# Side-chain changes in a minibinder against a Candidatus Falkowbacteria phosphoesterase

Target phosphoesterase (possibly a single domain): MLVAIISDIHDNLLNLTKCLDWCKDHKIKEMICCGDVCDADTLKFLANNFAGKIYLVEGNGETFSETDLKTLKNIKYYGLAGNKKIGGLNLGFCHQHKDIKKITNIGSQALDFIFFGHSHKPWLEKQGPTFLANPGNISGTFFQATFAVLETDYKKLDLKILAHL

Starting 71-residue binder: NREKEDKEFKKELIKFIKERIEKLLESGDDSEPTRRRITMLRHLLWNVEQAPEITKEVYKKLKKFVKKFRQ

A model of the two together, with the target as the first chain:
């Protein structure tokens, strides 16, 4: 199955809409958001325009509240760090690279991927059995706007450049 | 044709965002949520103006966002 990996939206609704439309066209129903959404209105827009589940961690610049989260049924909020088994893969996620150590394993199994954000820079590296990846940023700041798509059956991560879609 | 329609959606969205910003400024509401909304709409306006085109689907979603505030 396909899982969308996004980060660092920073209230860029136009770029977010382009990403969400691509996800809809490809029938993506699972999303990991590595944080820096930031405003409550952006959070609501994200949730209301994605038909699947969103697994969300806290970024640096969030201005939404716990009350805003309670009304959004398709968001699961993990605070600083989370993990989830999706499509048979053990996935970890956080916002800052320094918080990777806060991600717990799923049982005795190492994580297949750890996703992070904050730097806005797309990144992929392998450390032992685990891939460390940054999808880049939706906002289009510092680096051009990107997100990533994980194909769980083949354990393959692809970077999507918004300007090329 | 499609390119001509997309230019019309862009022009309509720009007009709609500008009108919404004006209404919020004229309301006299200087609360923090309203100031953040105006800032978001100004950034959205800038990004839409830089976009070469706005499709019908993008227009519909963003128009809904621009209309809705503090429901």
């Amino acid at each position: 199955m396909l899982v969308a990996i996004i980060s660092d939206i920073h209230d860029n609704l136009l770029n977010l809409t382009k990403c969400l439309d691509w996800c809809k066209d490809h029938k993506i129903k699972e999303m990991i958001c590595c944080g820096d959404v930031c405003d409550a209105d952006t959070l609501k827009f994200l949730a209301n325009n994605f038909a699947g589940k969103i697994y969300l961690v806290e970024g640096n610049g969030e201005t939404f509240s716990e009350t805003d989260l309670k009304t959004l049924k398709n968001i699961k909020y993990y605070g600083l760090a989370g993990n989830k088994k999706i499509g048979g893969l053990n996935l970890g996620f956080c916002h800052q690279h320094k918080d990777i150590k806060k991600i717990t394993n799923i049982g005795s199994q190492a994580l297949d991927f750890i996703f992070f954000g904050h730097s806005h820079k797309p990144w992929l590296e392998k450390q032992g059995p685990t891939f460390l990846a940054n999808p880049g940023n939706i906002s289009g700041t510092f680096f051009q706007a990107t997100f990533a798509v994980l194909e769980t059956d083949y354990k393959k991560l692809d970077l999507k450049i918004l300007a090329h879609l | 044709n499609r390119e001509k329609e997309d230019k019309e959606f862009k022009k309509e969205l720009i007009k709609f965002i500008k009108e919404r910003i004006e209404k919020l400024l004229e309301s006299g509401d200087d609360s923090e949520p309203t100031r953040r909304r105006i800032t978001m709409l100004r950034h959205l306006l800038w990004n839409v103006e830089q976009a070469p085109e706005i499709t019908k689907e993008v227009y519909k979603k963003l128009k809904k966002f621009v209309k809705k505030f503090r429901q």

All structures and binding effects here are computed estimates that await experimental testing.

## L44R, V58L, L62A and F65R

In the starting binder, L44 grazed target L13 and L14, V58 met T17, L62 rested against L13, L14 and F45, and F65 contacted L13, D41 and F45. With all four changed, predicted affinity fell sharply. The variant could not be placed reliably, perhaps because it lost nonpolar cover for target L13 and F45.

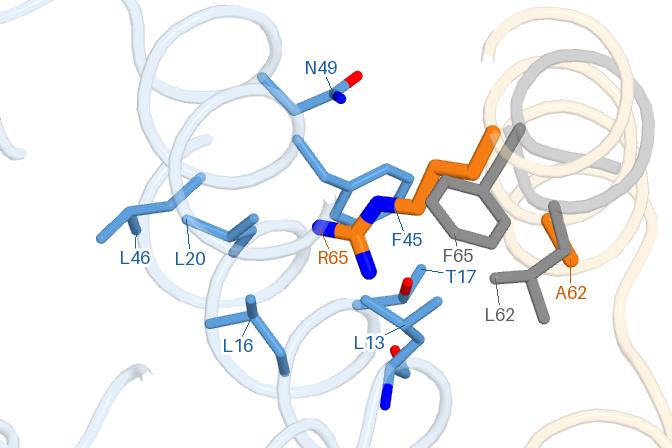
F65R and L62A, overlaid on the earlier pose near target L13, T17 and F45, with old side chains gray, new ones orange and target residues blue. Here and below, any dashes link polar atoms that lie close in one sampled model; the text goes by what most predictions agree on, which may be fewer bonds.

## R36Y, L44I, E57K and F65H

Binder R36 formed a salt bridge with target D39, and E57 formed one with K24 while lying near the like-charged D21. Changing both, along with L44 and F65, produced a large predicted loss. No dependable pose emerged, and the cause could not be isolated.

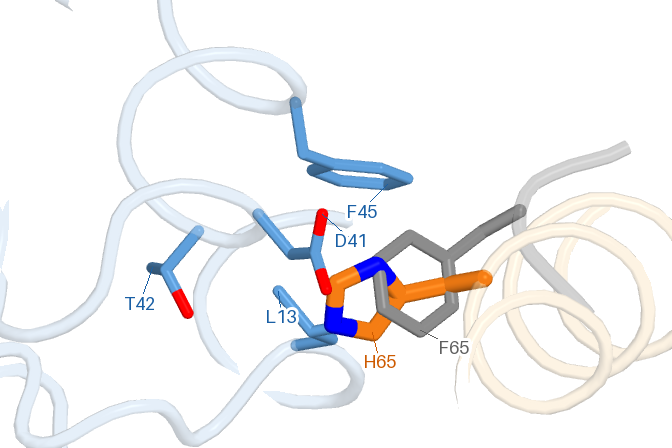
F65H with target L13, D41, T42 and F45.

## L62T

This variant altered only the leucine facing target L13, L14 and F45. It was strongly disfavored by the calculation. Its placement was uncertain, but the smaller, polar threonine was probably a poor filler for this hydrophobic patch.

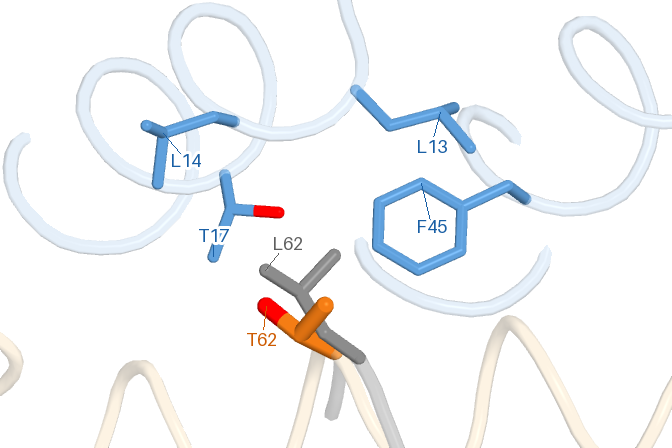
L62T, overlaid on the earlier pose, with target L13, L14, T17 and F45.

## H43K

Binder H43, in the second helix, had no consistent target contact. Predicted affinity rose with lysine. K43 formed a salt bridge with target D11, likely helped by its greater reach and positive charge, although binder M40 lost contact with D41. This variant became the current lead.

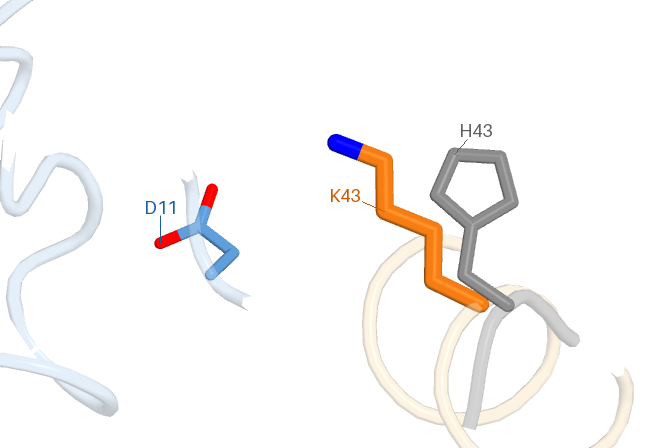
H43K with target D11.

## R37K, A51I, V58L and L62H

Binder R37 paired with target D41, loop residue A51 brushed L14, and V58 and L62 lay against the target helix carrying L14 and T17. The combined variant was predicted to bind far worse than the current lead. Its pose was unresolved. Losing L62 may have sufficed, given the threonine result.

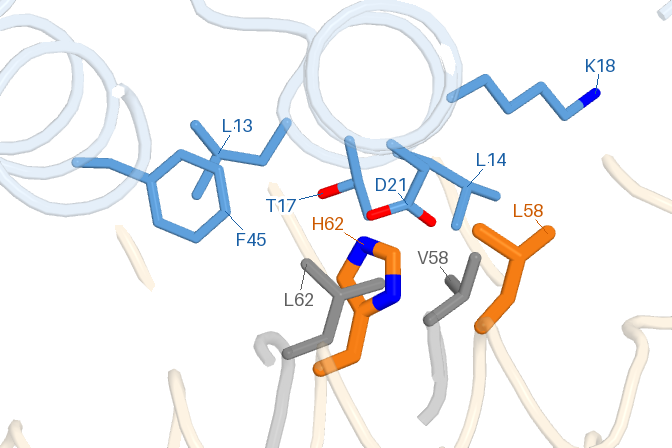
L62H and V58L with target L13, L14, T17 and F45.

## M40L

Binder M40 lay against target D11, L13 and D39. Leucine brought a predicted gain and was carried forward. It kept the D11 and L13 contacts but left D39. Binder K43 now rested against D11 and hydrogen-bonded to the backbone of target H10, while binder F69 reached D41, suggesting that the more compact side chain let its neighbors settle closer.

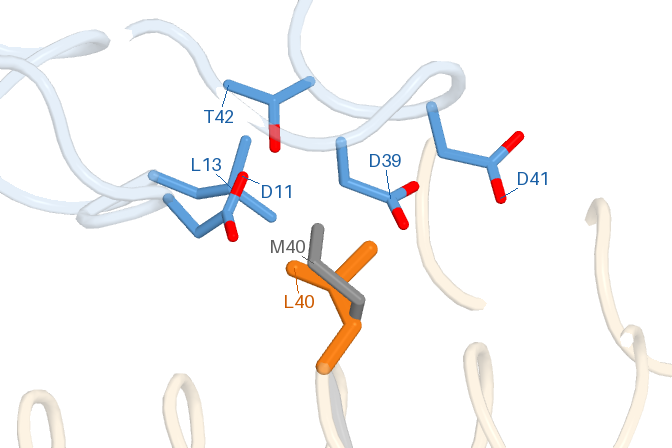
M40L with target D11, L13, D39 and D41.

## L40Q and K61F

Besides the new leucine, this variant replaced binder K61, which contacted target T17 and formed a salt bridge with D21. The predicted effect was strongly negative. No reliable complex was obtained; added polarity beside target L13 and the missing charge beside D21 were both plausible causes.

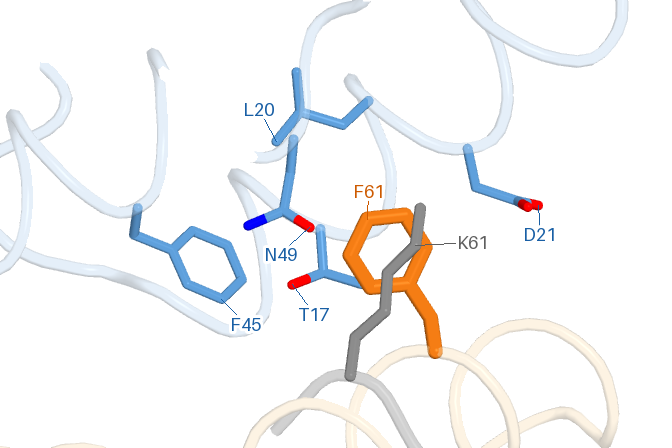
K61F with target T17, D21, F45 and N49.

## R36N

The arginine paired with target D39 was changed alone. Predicted affinity fell. Asparagine only skimmed D39, and being short and neutral, it could not replace the salt bridge.

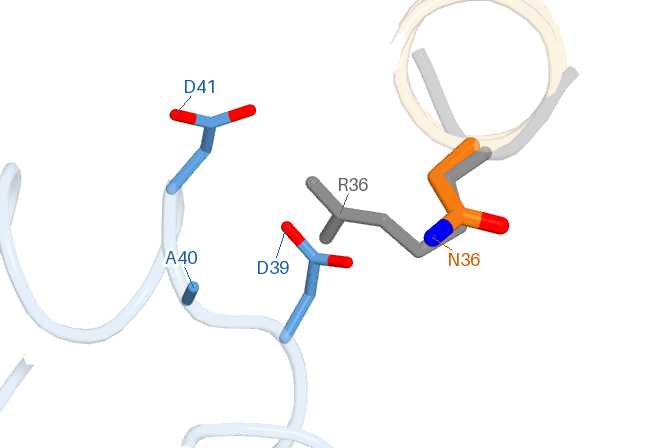
R36N with target D39, A40 and D41.

## A51E and E57R

In the current lead, binder A51 and E57 only lightly touched target L14 and D21, respectively. The calculation favored the pair of changes, and both were kept. E51 lay against L14 and formed a salt bridge with target K18, R57 bridged to D21 and D25, and binder K61 gained contact with F45. Better charge matching along this target helix probably helped, though neither change was tested alone.

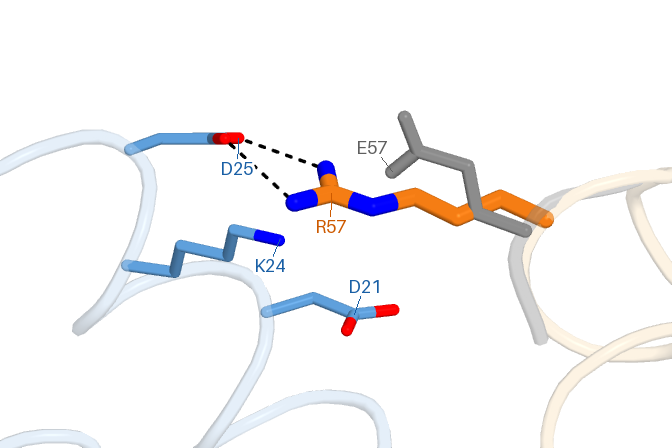
E57R with target D21, K24 and D25.

## L62V

Binder L62, then contacting target L13 and L14, was shortened to valine. A large predicted loss followed. V62 made only glancing contact with L14 and T17. Since valine is also nonpolar, the position apparently needed leucine's reach and shape as well as its hydrophobicity.

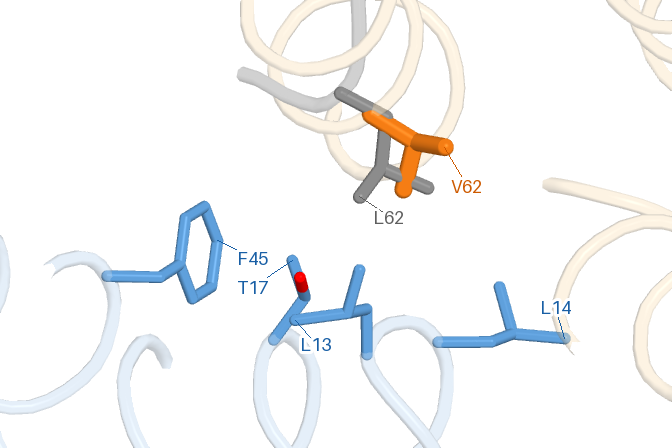
L62V with target L13, L14, T17 and F45.

## E51I and I54M

Both binder loop residues leaned on target L14, and E51 also paired with K18. Predicted affinity dropped steeply when they were changed together. The binder had no well-defined position, possibly reflecting the lost salt bridge, a poorer fit around L14, or both.

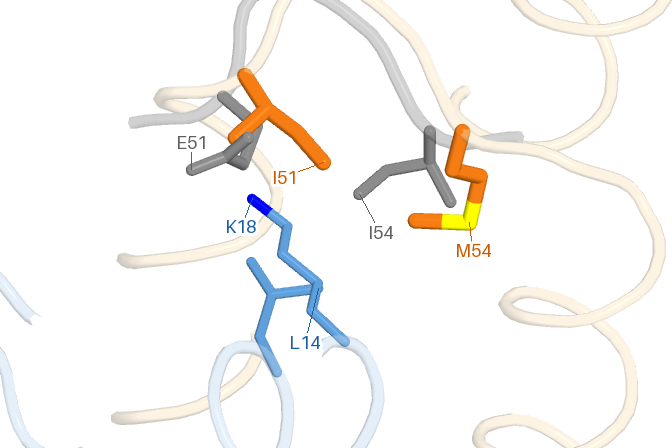
E51I and I54M with target L14 and K18.

## E26N, E53G, V58I and F69L

Binder E26 and E53 made no lasting target contact, whereas V58 touched target T17 and F69 touched D41. This variant was predicted to bind better and became the current lead. N26 and G53 stayed out of contact, I58 and L69 kept their predecessors' partners, and binder L62 regained target F45. The larger isoleucine may have tightened the fit, but no single change could be credited.

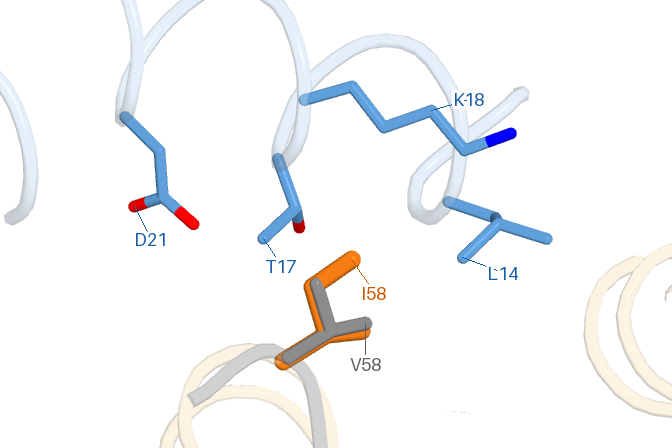
V58I with target L14, T17, K18 and D21.

## N47R and F65Y

Binder N47 hydrogen-bonded to target N12 and touched L14, while F65 sat against L13, D41 and F45. The calculation strongly disfavored this variant. R47 shifted to lie against N12 and bond to the D11 backbone, and Y65 kept the ring contacts while adding a hydrogen bond to D41. However, binder L40 moved from L13 toward D39 and D41, and K43 lost its H10 bond and its close fit against D11. This rearrangement apparently outweighed the new bonds.

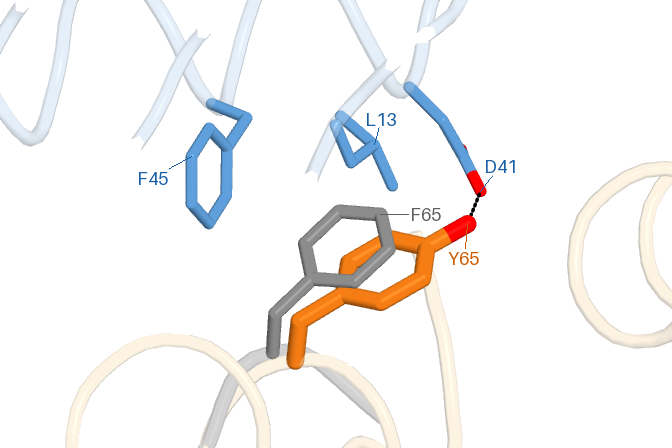
F65Y with target L13, D41 and F45.

## L40K, N47T, I58H and K61Q

Binder L40 contacted target D11 and L13, N47 met N12 and L14, and I58 touched T17. K61 spanned T17, F45 and N49 and paired with D21. Changing all four had a large negative predicted effect. K40 gained salt bridges with D11 and D39 and a hydrogen bond to T42, and H58 bonded to D21. Yet T47 lost the N12 bond, Q61 retained only T17, and binder R37 lost its bridge to D41. The new polar contacts probably could not offset these losses and the cost of shedding water.

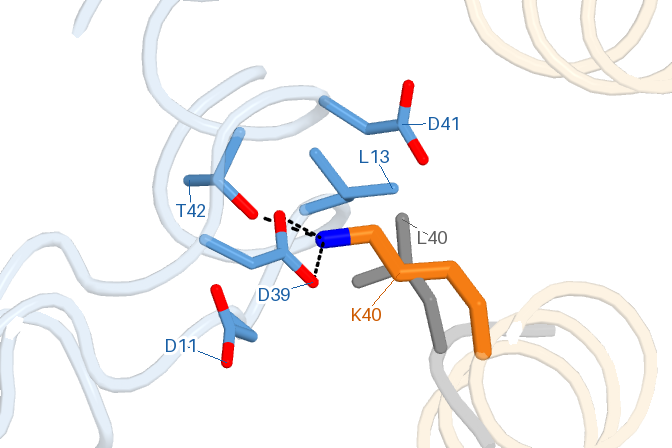
L40K with target D11, L13, D39 and T42.

## L24F

Binder L24, in the first helix, had no stable contact with the target. Phenylalanine left predicted affinity essentially unchanged. It also stayed clear of the target and was not adopted.

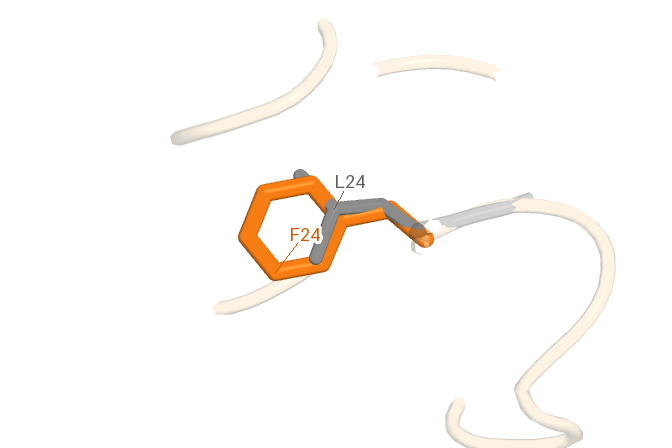
L24F, with no target residue close enough to draw.

## K4E

This change reversed the charge of a first-helix binder residue outside the interface. The predicted effect was neutral, so the current lead stood. E4 likewise found no partner on the target.

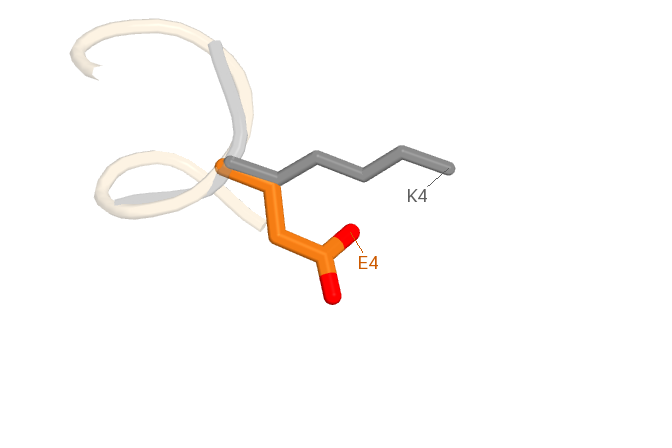
K4E, with no target residue near enough to show.

## E8R and W46Y

Neither binder E8, in the first helix, nor W46, in the second, engaged the target consistently. The variant was predicted to bind about as well as the current lead. Both replacements remained outside the interface, and neither was kept.

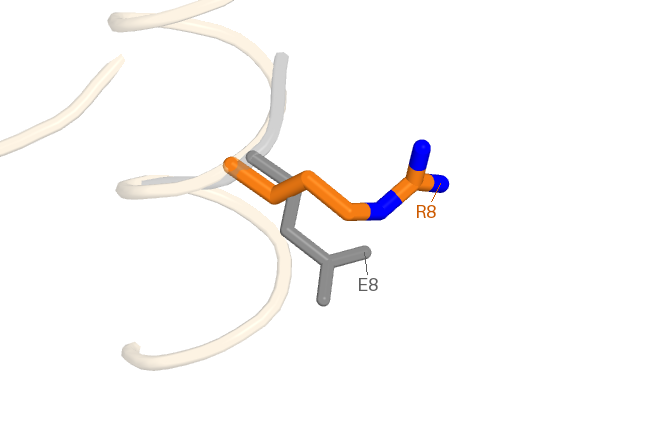
E8R, with no target residue in drawing range.

## The final design and what the predictions favor

The best design carried E26N, M40L, H43K, A51E, E53G, E57R, V58I and F69L. It was predicted to bind far better than the starting binder, with a confidently modelled interface.

Final binder: NREKEDKEFKKELIKFIKERIEKLLNSGDDSEPTRRRITLLRKLLWNVEQEPGITKRIYKKLKKFVKKLRQ

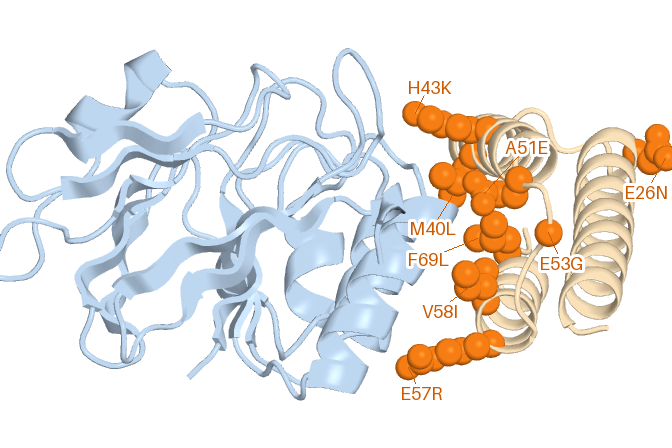
The final complex, with the target pale blue, the binder pale orange and side chains that differ from the start as orange spheres.

The predictions favored close nonpolar packing over target L13, L14, T17 and F45, supplied by binder L40, I54, I58, L62 and F65, with L69 nearby against D41. The evidence was clearest for leucine at 62, where shorter replacements alone caused large predicted losses, and at 40, where it outperformed methionine. Every variant that replaced F65 also fared much worse in the calculation, but each carried other changes.

Around this patch, the predictions favored long, positive binder side chains facing acidic target residues: R37 at D41, K43 at D11 and the H10 backbone, and R57 and K61 at D21, with R57 also reaching D25. Arginine was preferred to asparagine at 36, although its bridge to D39 was not among the final contacts. The acidic binder E51 complemented target K18, and the neutral N47 hydrogen-bonded to N12.

The calculations argued against shrinking L62, putting polar or charged groups into the nonpolar patch, and adding hydrogen bonds or salt bridges at the expense of established contacts. Variants confined to binder positions 4, 8, 24 and 46, outside the interface, made little predicted difference.